The target is a DUF4440 domain-containing protein from Chitinophagaceae.

Target sequence: MKNWILLLLICFAVPAFAQNSNEQQILTMLDAQVKEWNKGNIAGYMHGYWENDSLLFIGSNGPRYGYTTTLKRYQQAYPDKAHMGTLTSTITSMKQLSPEYYFIVGKWALKRSAGNVSGSYTLLLRKINDVWVIVCDHSS

Starting minibinder: MSEREREILREIMRDMVDLMRDLSDEAMQAVFDEIYEIQYPDVEDEDEREEDKEAWQEFFREAIRER

A model of the two together, with the target as the first chain:
Amino acid sequence: MKNWILLLLICFAVPAFAQNSNEQQILTMLDAQVKEWNKGNIAGYMHGYWENDSLLFIGSNGPRYGYTTTLKRYQQAYPDKAHMGTLTSTITSMKQLSPEYYFIVGKWALKRSAGNVSGSYTLLLRKINDVWVIVCDHSS
Amino acid sequence: MSEREREILREIMRDMVDLMRDLSDEAMQAVFDEIYEIQYPDVEDEDEREEDKEAWQEFFREAIRER
């Protein structure tokens, strides 16, 4: 009888982890992107993005639309490891806007033999078909 | 802000509002406030910063009306 009460108290900790399940999924996906970039795998890095023609990427030259266009642009801008370098990412803000929307602000840096670069980013994420994906990436 | 920059910003605002069409106006406003802070972090001229902020806000209102 009393051993049952102890088991119930242990189960009380599980709901606290459930509150962060969406954030854990997003953080895991973003970490996987950094790891794929640092392996030199731009196609693997792209798996965090919405595979759709409506994907919005806003860079210094204005908006670009679509997953395929964004992949090709990354391949052109980062043709080798000297240009890809080592990516670090620091999240400064992570906000849930609704059950299916997250907004993230952060900083990125590339340490490269071709010359170091860095900036800020915002990411709009949606949960689409039960998967969190980036639908808008605004990078300065 | 140049006229070219204004046109680009209007396009961005419309496209982002469309991506966020299920969100409240307040949630969209919060997103645009954060993007503004990234785009214009260190404008030193206070009058210029206020003018840019007003243009930013007007483009947001335009995009919401077209939603």

All structures and outcomes here are computed predictions, and none has been tested in the laboratory.

## Mutant 1

Problem: What happens when the starting binder, our first template, takes M20R in helix 1 and L23E in the following loop?

Solution: Predicted binding is far weaker, with no reliable placement on the target. In the template, Met20 rests against the target's Leu124, and Leu23 against its Leu97 and Tyr101. Charged groups probably suit this hydrophobic surface poorly, though the pair cannot tell us which substitution matters more.

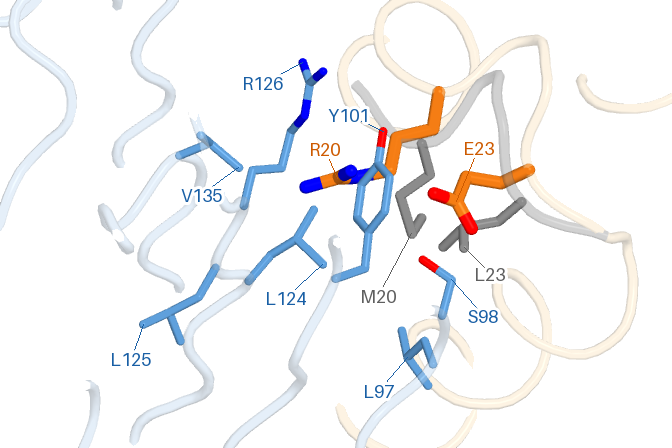
M20R and L23E overlaid on the template's pose near target Leu97, Tyr101 and Leu124, with old side chains gray, new ones orange and target residues blue. In every panel, a dashed line is a polar contact in that particular model; the text counts only contacts that most of the models share.

## Mutant 2

Problem: How does the binder fare with I12T in helix 1 and I38V in helix 2?

Solution: It is predicted to bind better and becomes the template. Val38 keeps the isoleucine's contacts with target Val105, Ser120 and Thr122, while Thr12 keeps target Ile58 but leaves Pro63, which the binder's Ile8 now meets. Binder Glu11 loses its hydrogen bond to target Tyr65. Smaller side chains branched near the backbone may let the helices settle more comfortably, but neither substitution can take the credit alone.

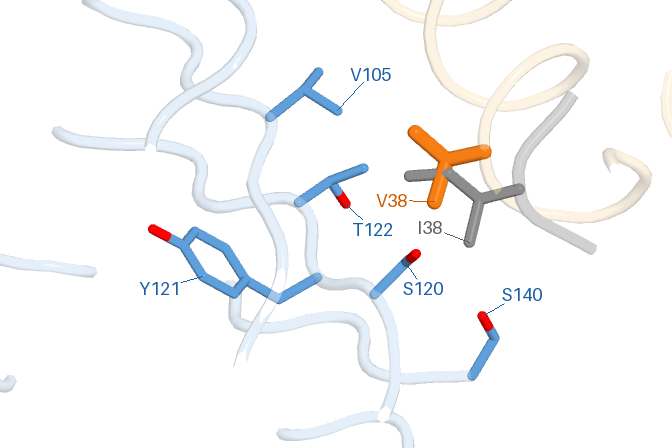
I38V beside target Val105, Ser120 and Thr122.

## Mutant 3

Problem: What does T12H do at the same helix 1 position?

Solution: Histidine is computed to be unfavorable, so Thr12 stays. His12 still touches target Ile58, but the binder's Ile8 loses target Pro63 and its Met16 loses Ile58. The wider ring may nudge its neighbors off the surface.

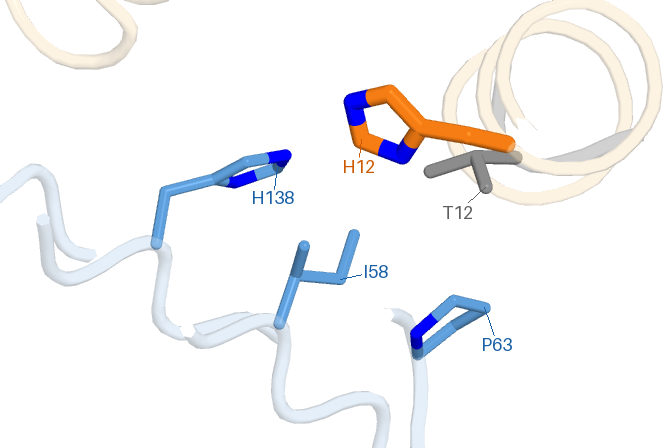
T12H with target Ile58, Pro63 and His138.

## Mutant 4

Problem: Suppose L23E is paired with A27V in helix 2. What follows?

Solution: This mutant is predicted to bind far worse, and its position on the target is uncertain. Binder Ala27 has no lasting target contact, whereas Leu23 covers target Leu97 and Tyr101. Replacing that leucine with a carboxylate is the likelier cause, although valine is also less suited to a helix than alanine.

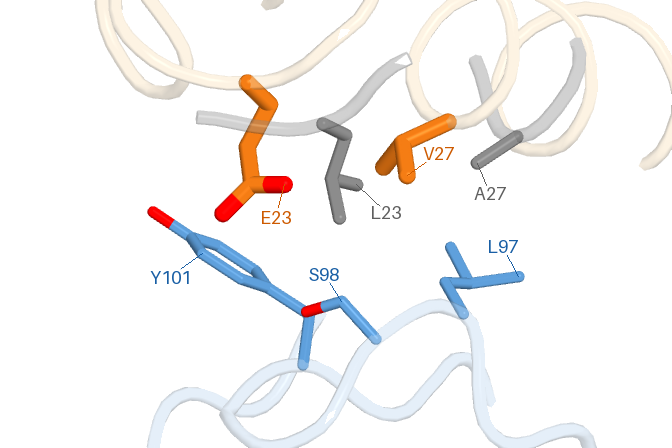
L23E and A27V near target Leu97, Ser98 and Tyr101.

## Mutant 5

Problem: How does L23F, which keeps the loop residue hydrophobic, compare?

Solution: It is computed to be strongly unfavorable, with no dependable bound arrangement. This lone substitution shows that hydrophobicity is not enough. The site at target Leu97 and Tyr101 seems to need leucine's size and shape, which a flat, rigid ring cannot copy.

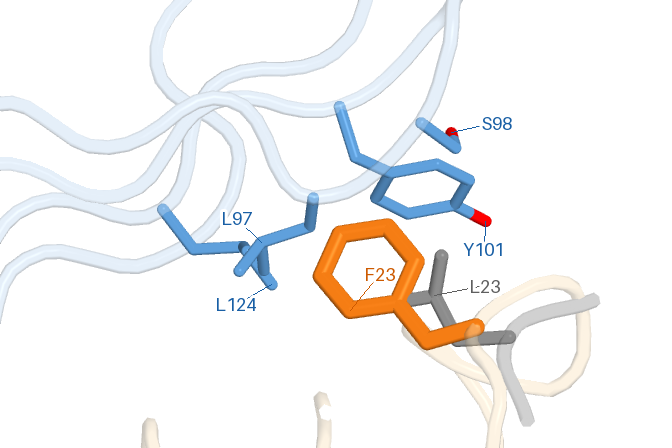
L23F overlaid on the template's pose near target Leu97, Tyr101 and Leu124.

## Mutant 6

Problem: What comes of shortening two leucines, with L19V in helix 1 and L23A in the loop?

Solution: Predicted binding weakens sharply, and the binder again has no reliable placement. In the template, Leu19 lies against target Leu56 and makes a backbone hydrogen bond with target Tyr101. Valine has less reach and alanine retains little of Leu23's surface, so together they probably leave this hydrophobic patch underfilled.

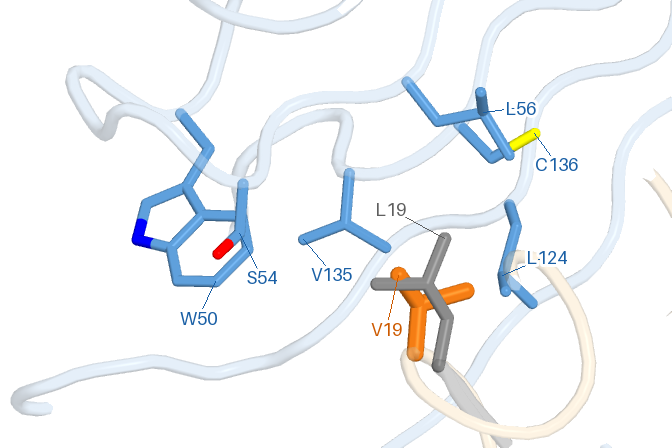
L19V near target Trp50, Leu56, Leu124 and Val135.

## Mutant 7

Problem: What is the effect of reversing a charge in helix 1 with E11R?

Solution: The mutant is predicted to bind far better and takes over as the template. Glu11 had no lasting target contact by this point, and Arg11 only grazes target Tyr65. The binder's Thr12 gains target Pro63 and its Glu34 regains Val105, while its Met16 loses Ile58. These small shifts do not explain so large a gain. Reducing the binder's net negative charge might contribute.

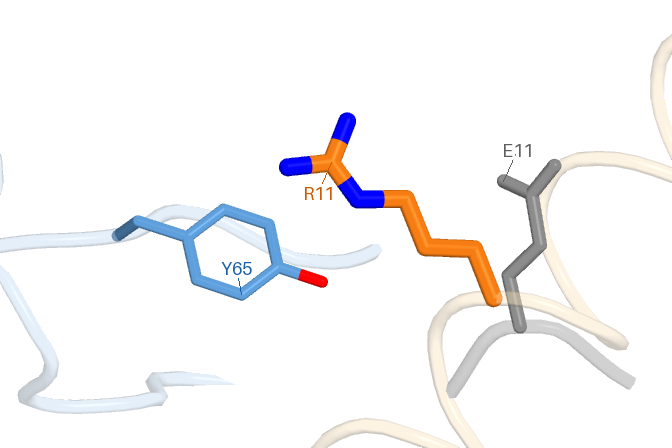
E11R beside target Tyr65.

## Mutant 8

Problem: How do E34V and Q39S, both in helix 2, affect the design?

Solution: Together they are computed to be very unfavorable. Val34 keeps the contact with target Phe103 but gives up glutamate's salt bridge to Lys95 and its contact with Val105. Ser39 still hydrogen-bonds to target His138, but no longer lies against it as glutamine does. Both replacements are shorter, and the lost reach may matter at either position.

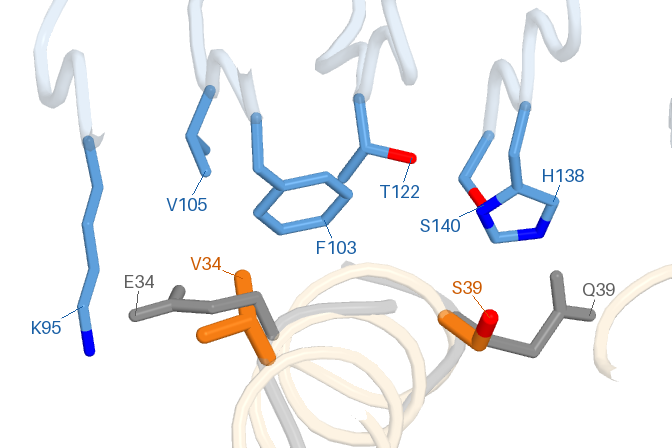
E34V and Q39S with target Lys95, Phe103, Val105 and His138.

## Mutant 9

Problem: What happens with two amides, D15N in helix 1 and L23Q in the loop?

Solution: The binder is predicted to bind much worse and cannot be placed with confidence. The template's Asp15 touches and hydrogen-bonds to target Tyr65, an interaction that neutral asparagine could weaken. Still, every replacement of Leu23 has accompanied a similar collapse, so a polar glutamine facing target Leu97 and Tyr101 is the stronger suspect.

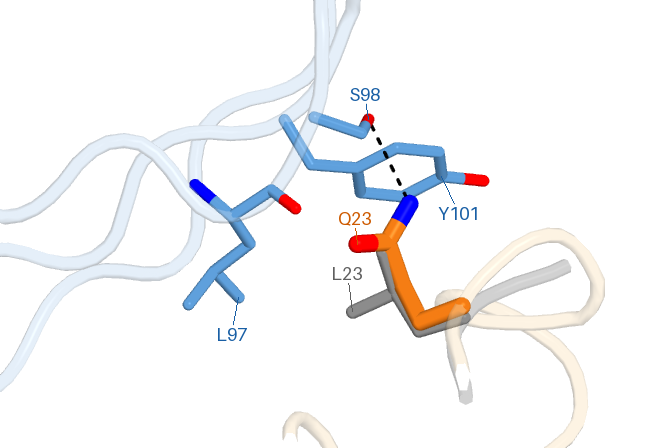
L23Q near target Leu97, Ser98 and Tyr101.

## Mutant 10

Problem: What results from trimming helix 2 with M28A and I35V?

Solution: Predicted binding is stronger, and both substitutions join the template. Binder position 28 makes no lasting target contact in either form. Val35 keeps target Thr122 and His138 but lets go of Phe103. Elsewhere, the binder's Leu19 gains target Val135 and its Asp22 gains Tyr101, hinting at a small reseating that neither substitution can claim alone.

The gain comes even though binder Glu34 loses its salt bridge to target Lys95 and binder Arg21 approaches the like-charged target Arg126.

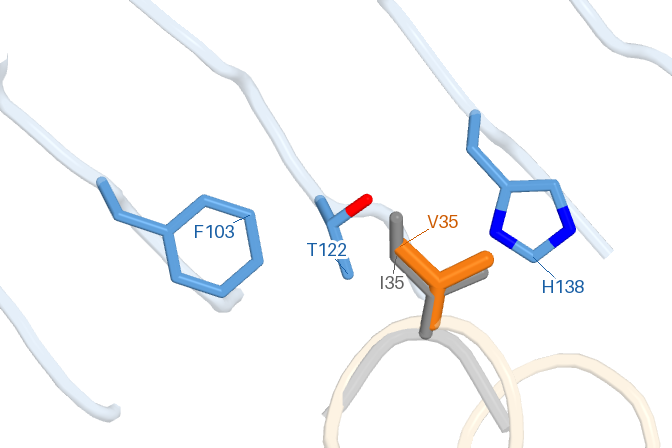
I35V with target Phe103, Thr122 and His138.

## Mutant 11

Problem: What does Q39R do on its own in helix 2?

Solution: Arginine is computed to be highly unfavorable. Gln39 hydrogen-bonds to target His138, whereas Arg39 merely brushes it. The binder's Leu19 also loses target Val135, though its Val38 picks up Tyr121. Glutamine's neutral amide, which can both donate and accept hydrogen bonds, appears to match this histidine better than a longer, charged group.

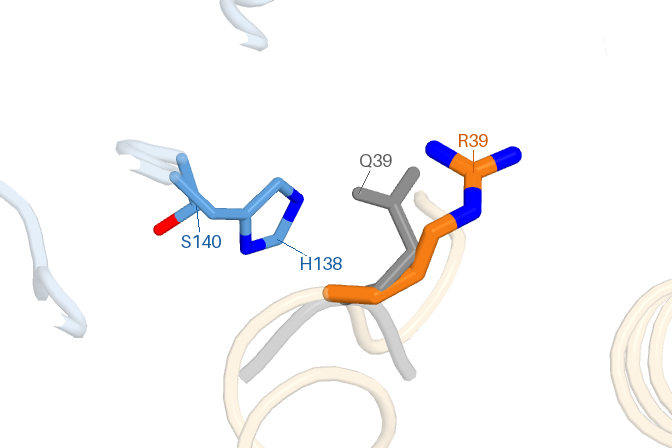
Q39R beside target His138 and Ser140.

## Mutant 12

Problem: How does the hydrophobic exchange M16L in helix 1 turn out?

Solution: Predicted binding is essentially unchanged, and the template keeps methionine. Met16 now only skims target Leu56 and Cys136, while Leu16 sits more firmly against Cys136. The position seems to accept either side chain, and the closer contact brings no evident benefit.

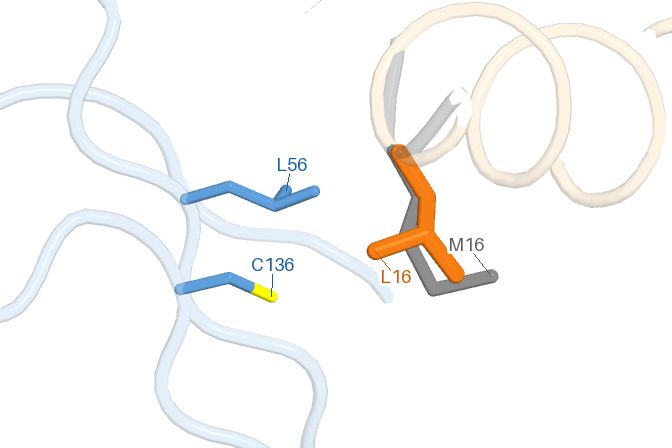
M16L with target Leu56 and Cys136.

## Mutant 13

Problem: What follows when F32L accompanies E34V in helix 2?

Solution: This combination is predicted to bind worse. Neither Phe32 nor Leu32 has a lasting target contact, so any effect there is probably on the binder's own fold. Val34 again keeps target Phe103 and loses Val105, and binder Leu19 loses target Val135. The template already lacks the Lys95 salt bridge, so any cost at position 34 may lie in glutamate's reach or its better fit to a helix.

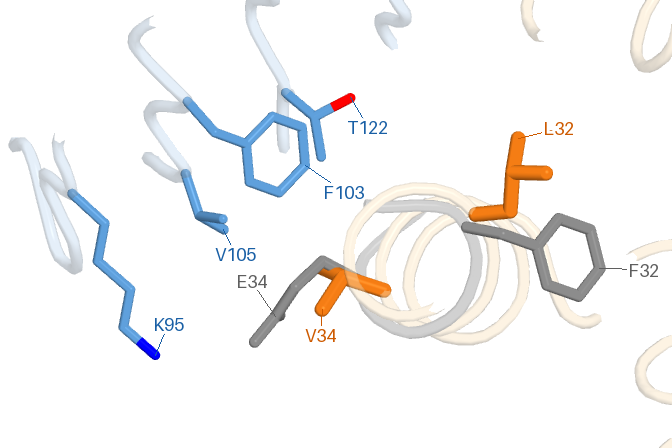
E34V and F32L near target Lys95, Phe103 and Val105.

## Mutant 14

Problem: How does the template respond to D15Q in helix 1 with Q39T in helix 2?

Solution: Predicted binding is weaker. Gln15 touches target Leu56 and Tyr65, but its hydrogen bond goes to the backbone of Ser54, and binder Thr12 takes over the bond to Tyr65. Thr39 touches target His138 without hydrogen-bonding to it, and binder Val38 loses target Ser120 and His138. The new contacts on helix 1 may fail to offset the losses on helix 2, though the two effects cannot be separated.

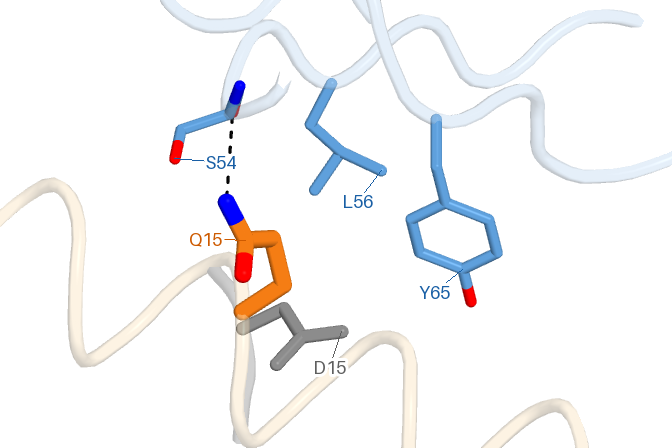
D15Q with target Ser54, Leu56 and Tyr65.

## Mutant 15

Problem: What if D15A in helix 1 is combined with E34V in helix 2?

Solution: The mutant is predicted to bind far worse. Ala15 cannot make aspartate's hydrogen bond to target Tyr65 and only grazes that residue and Leu56. Val34 once more misses target Val105. The drop exceeds that seen with F32L and E34V, which suggests that Asp15 matters without isolating its role.

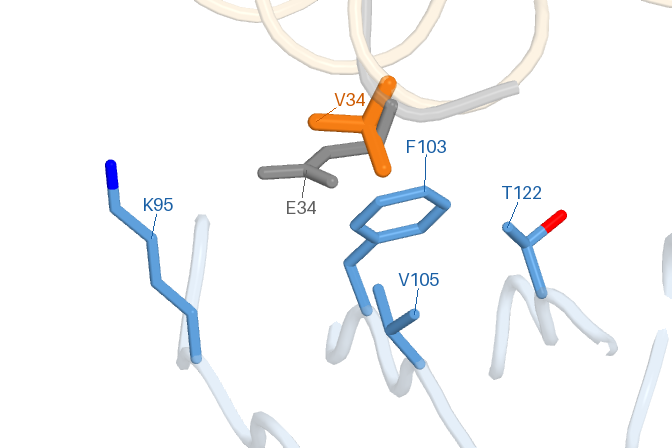
E34V with target Lys95, Phe103 and Val105.

## Mutant 16

Problem: What is the outcome of A30E together with Q39R in helix 2?

Solution: The pair is computed to be strongly unfavorable. Ala30 has no lasting target contact, and Glu30 only skims target Lys95 and Leu97. Arg39 again forfeits the hydrogen bond to target His138, just brushing it and Ser140. Q39R alone gives a large predicted loss, so it probably accounts for this one too.

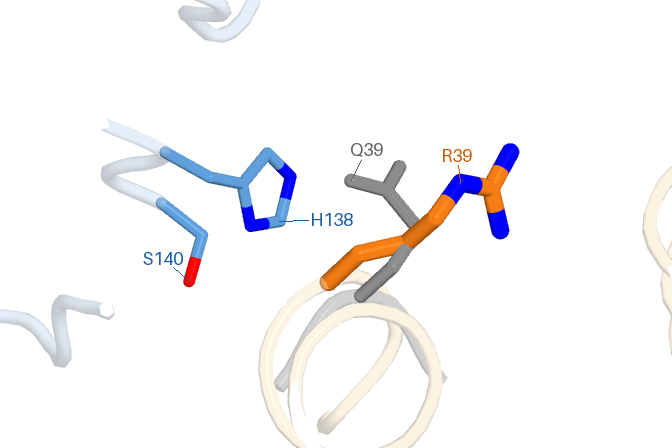
Q39R near target His138 and Ser140.

## The resulting design

Mutant 10 is the best overall, carrying E11R, I12T, M28A, I35V and I38V. It is predicted to bind far better than the starting binder, with a confidently modelled interface.

Final sequence: MSEREREILRRTMRDMVDLMRDLSDEAAQAVFDEVYEVQYPDVEDEDEREEDKEAWQEFFREAIRER

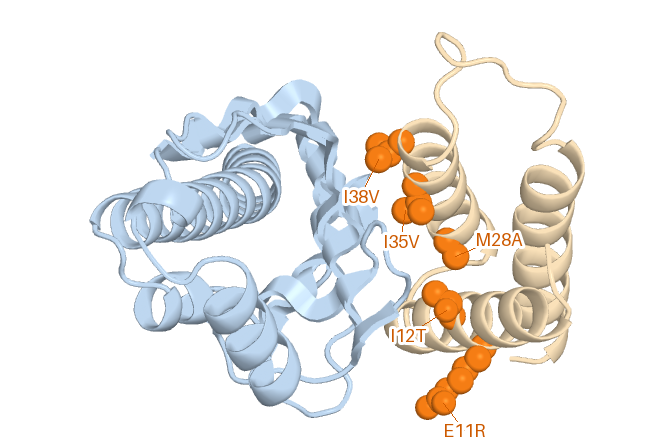
The whole final complex, with the target pale blue, the binder pale orange and side chains that differ from the start as orange spheres.

## What the target wants

The predictions favor two helices laid across the target's strands, with closely fitted hydrophobic residues around the connecting loop. The clearest preference is for binder Leu23 against target Leu97 and Tyr101. Every mutant with a charged, polar, smaller or aromatic residue there has much weaker predicted binding. Binder Leu19, against target Trp50, Leu56 and Val135, and binder Met20, against target Leu124, also look worth keeping, though neither is tested alone.

Along the helices, the favored binder has compact side chains: Thr12 at target Ile58 and Pro63, and Val35 and Val38 around target Thr122 and His138. Histidine is disfavored at binder position 12, while position 16 accepts methionine or leucine. Arginine is strongly favored over glutamate at position 11, despite little direct contact.

Among the polar residues, the predictions favor binder Gln39 hydrogen-bonded to target His138, and count strongly against arginine in its place. On the less direct evidence of paired substitutions, they also favor keeping binder Asp15 bonded to target Tyr65 and binder Glu34 stretched across target Phe103 and Val105, and avoiding shorter side chains at positions 15, 34 and 39.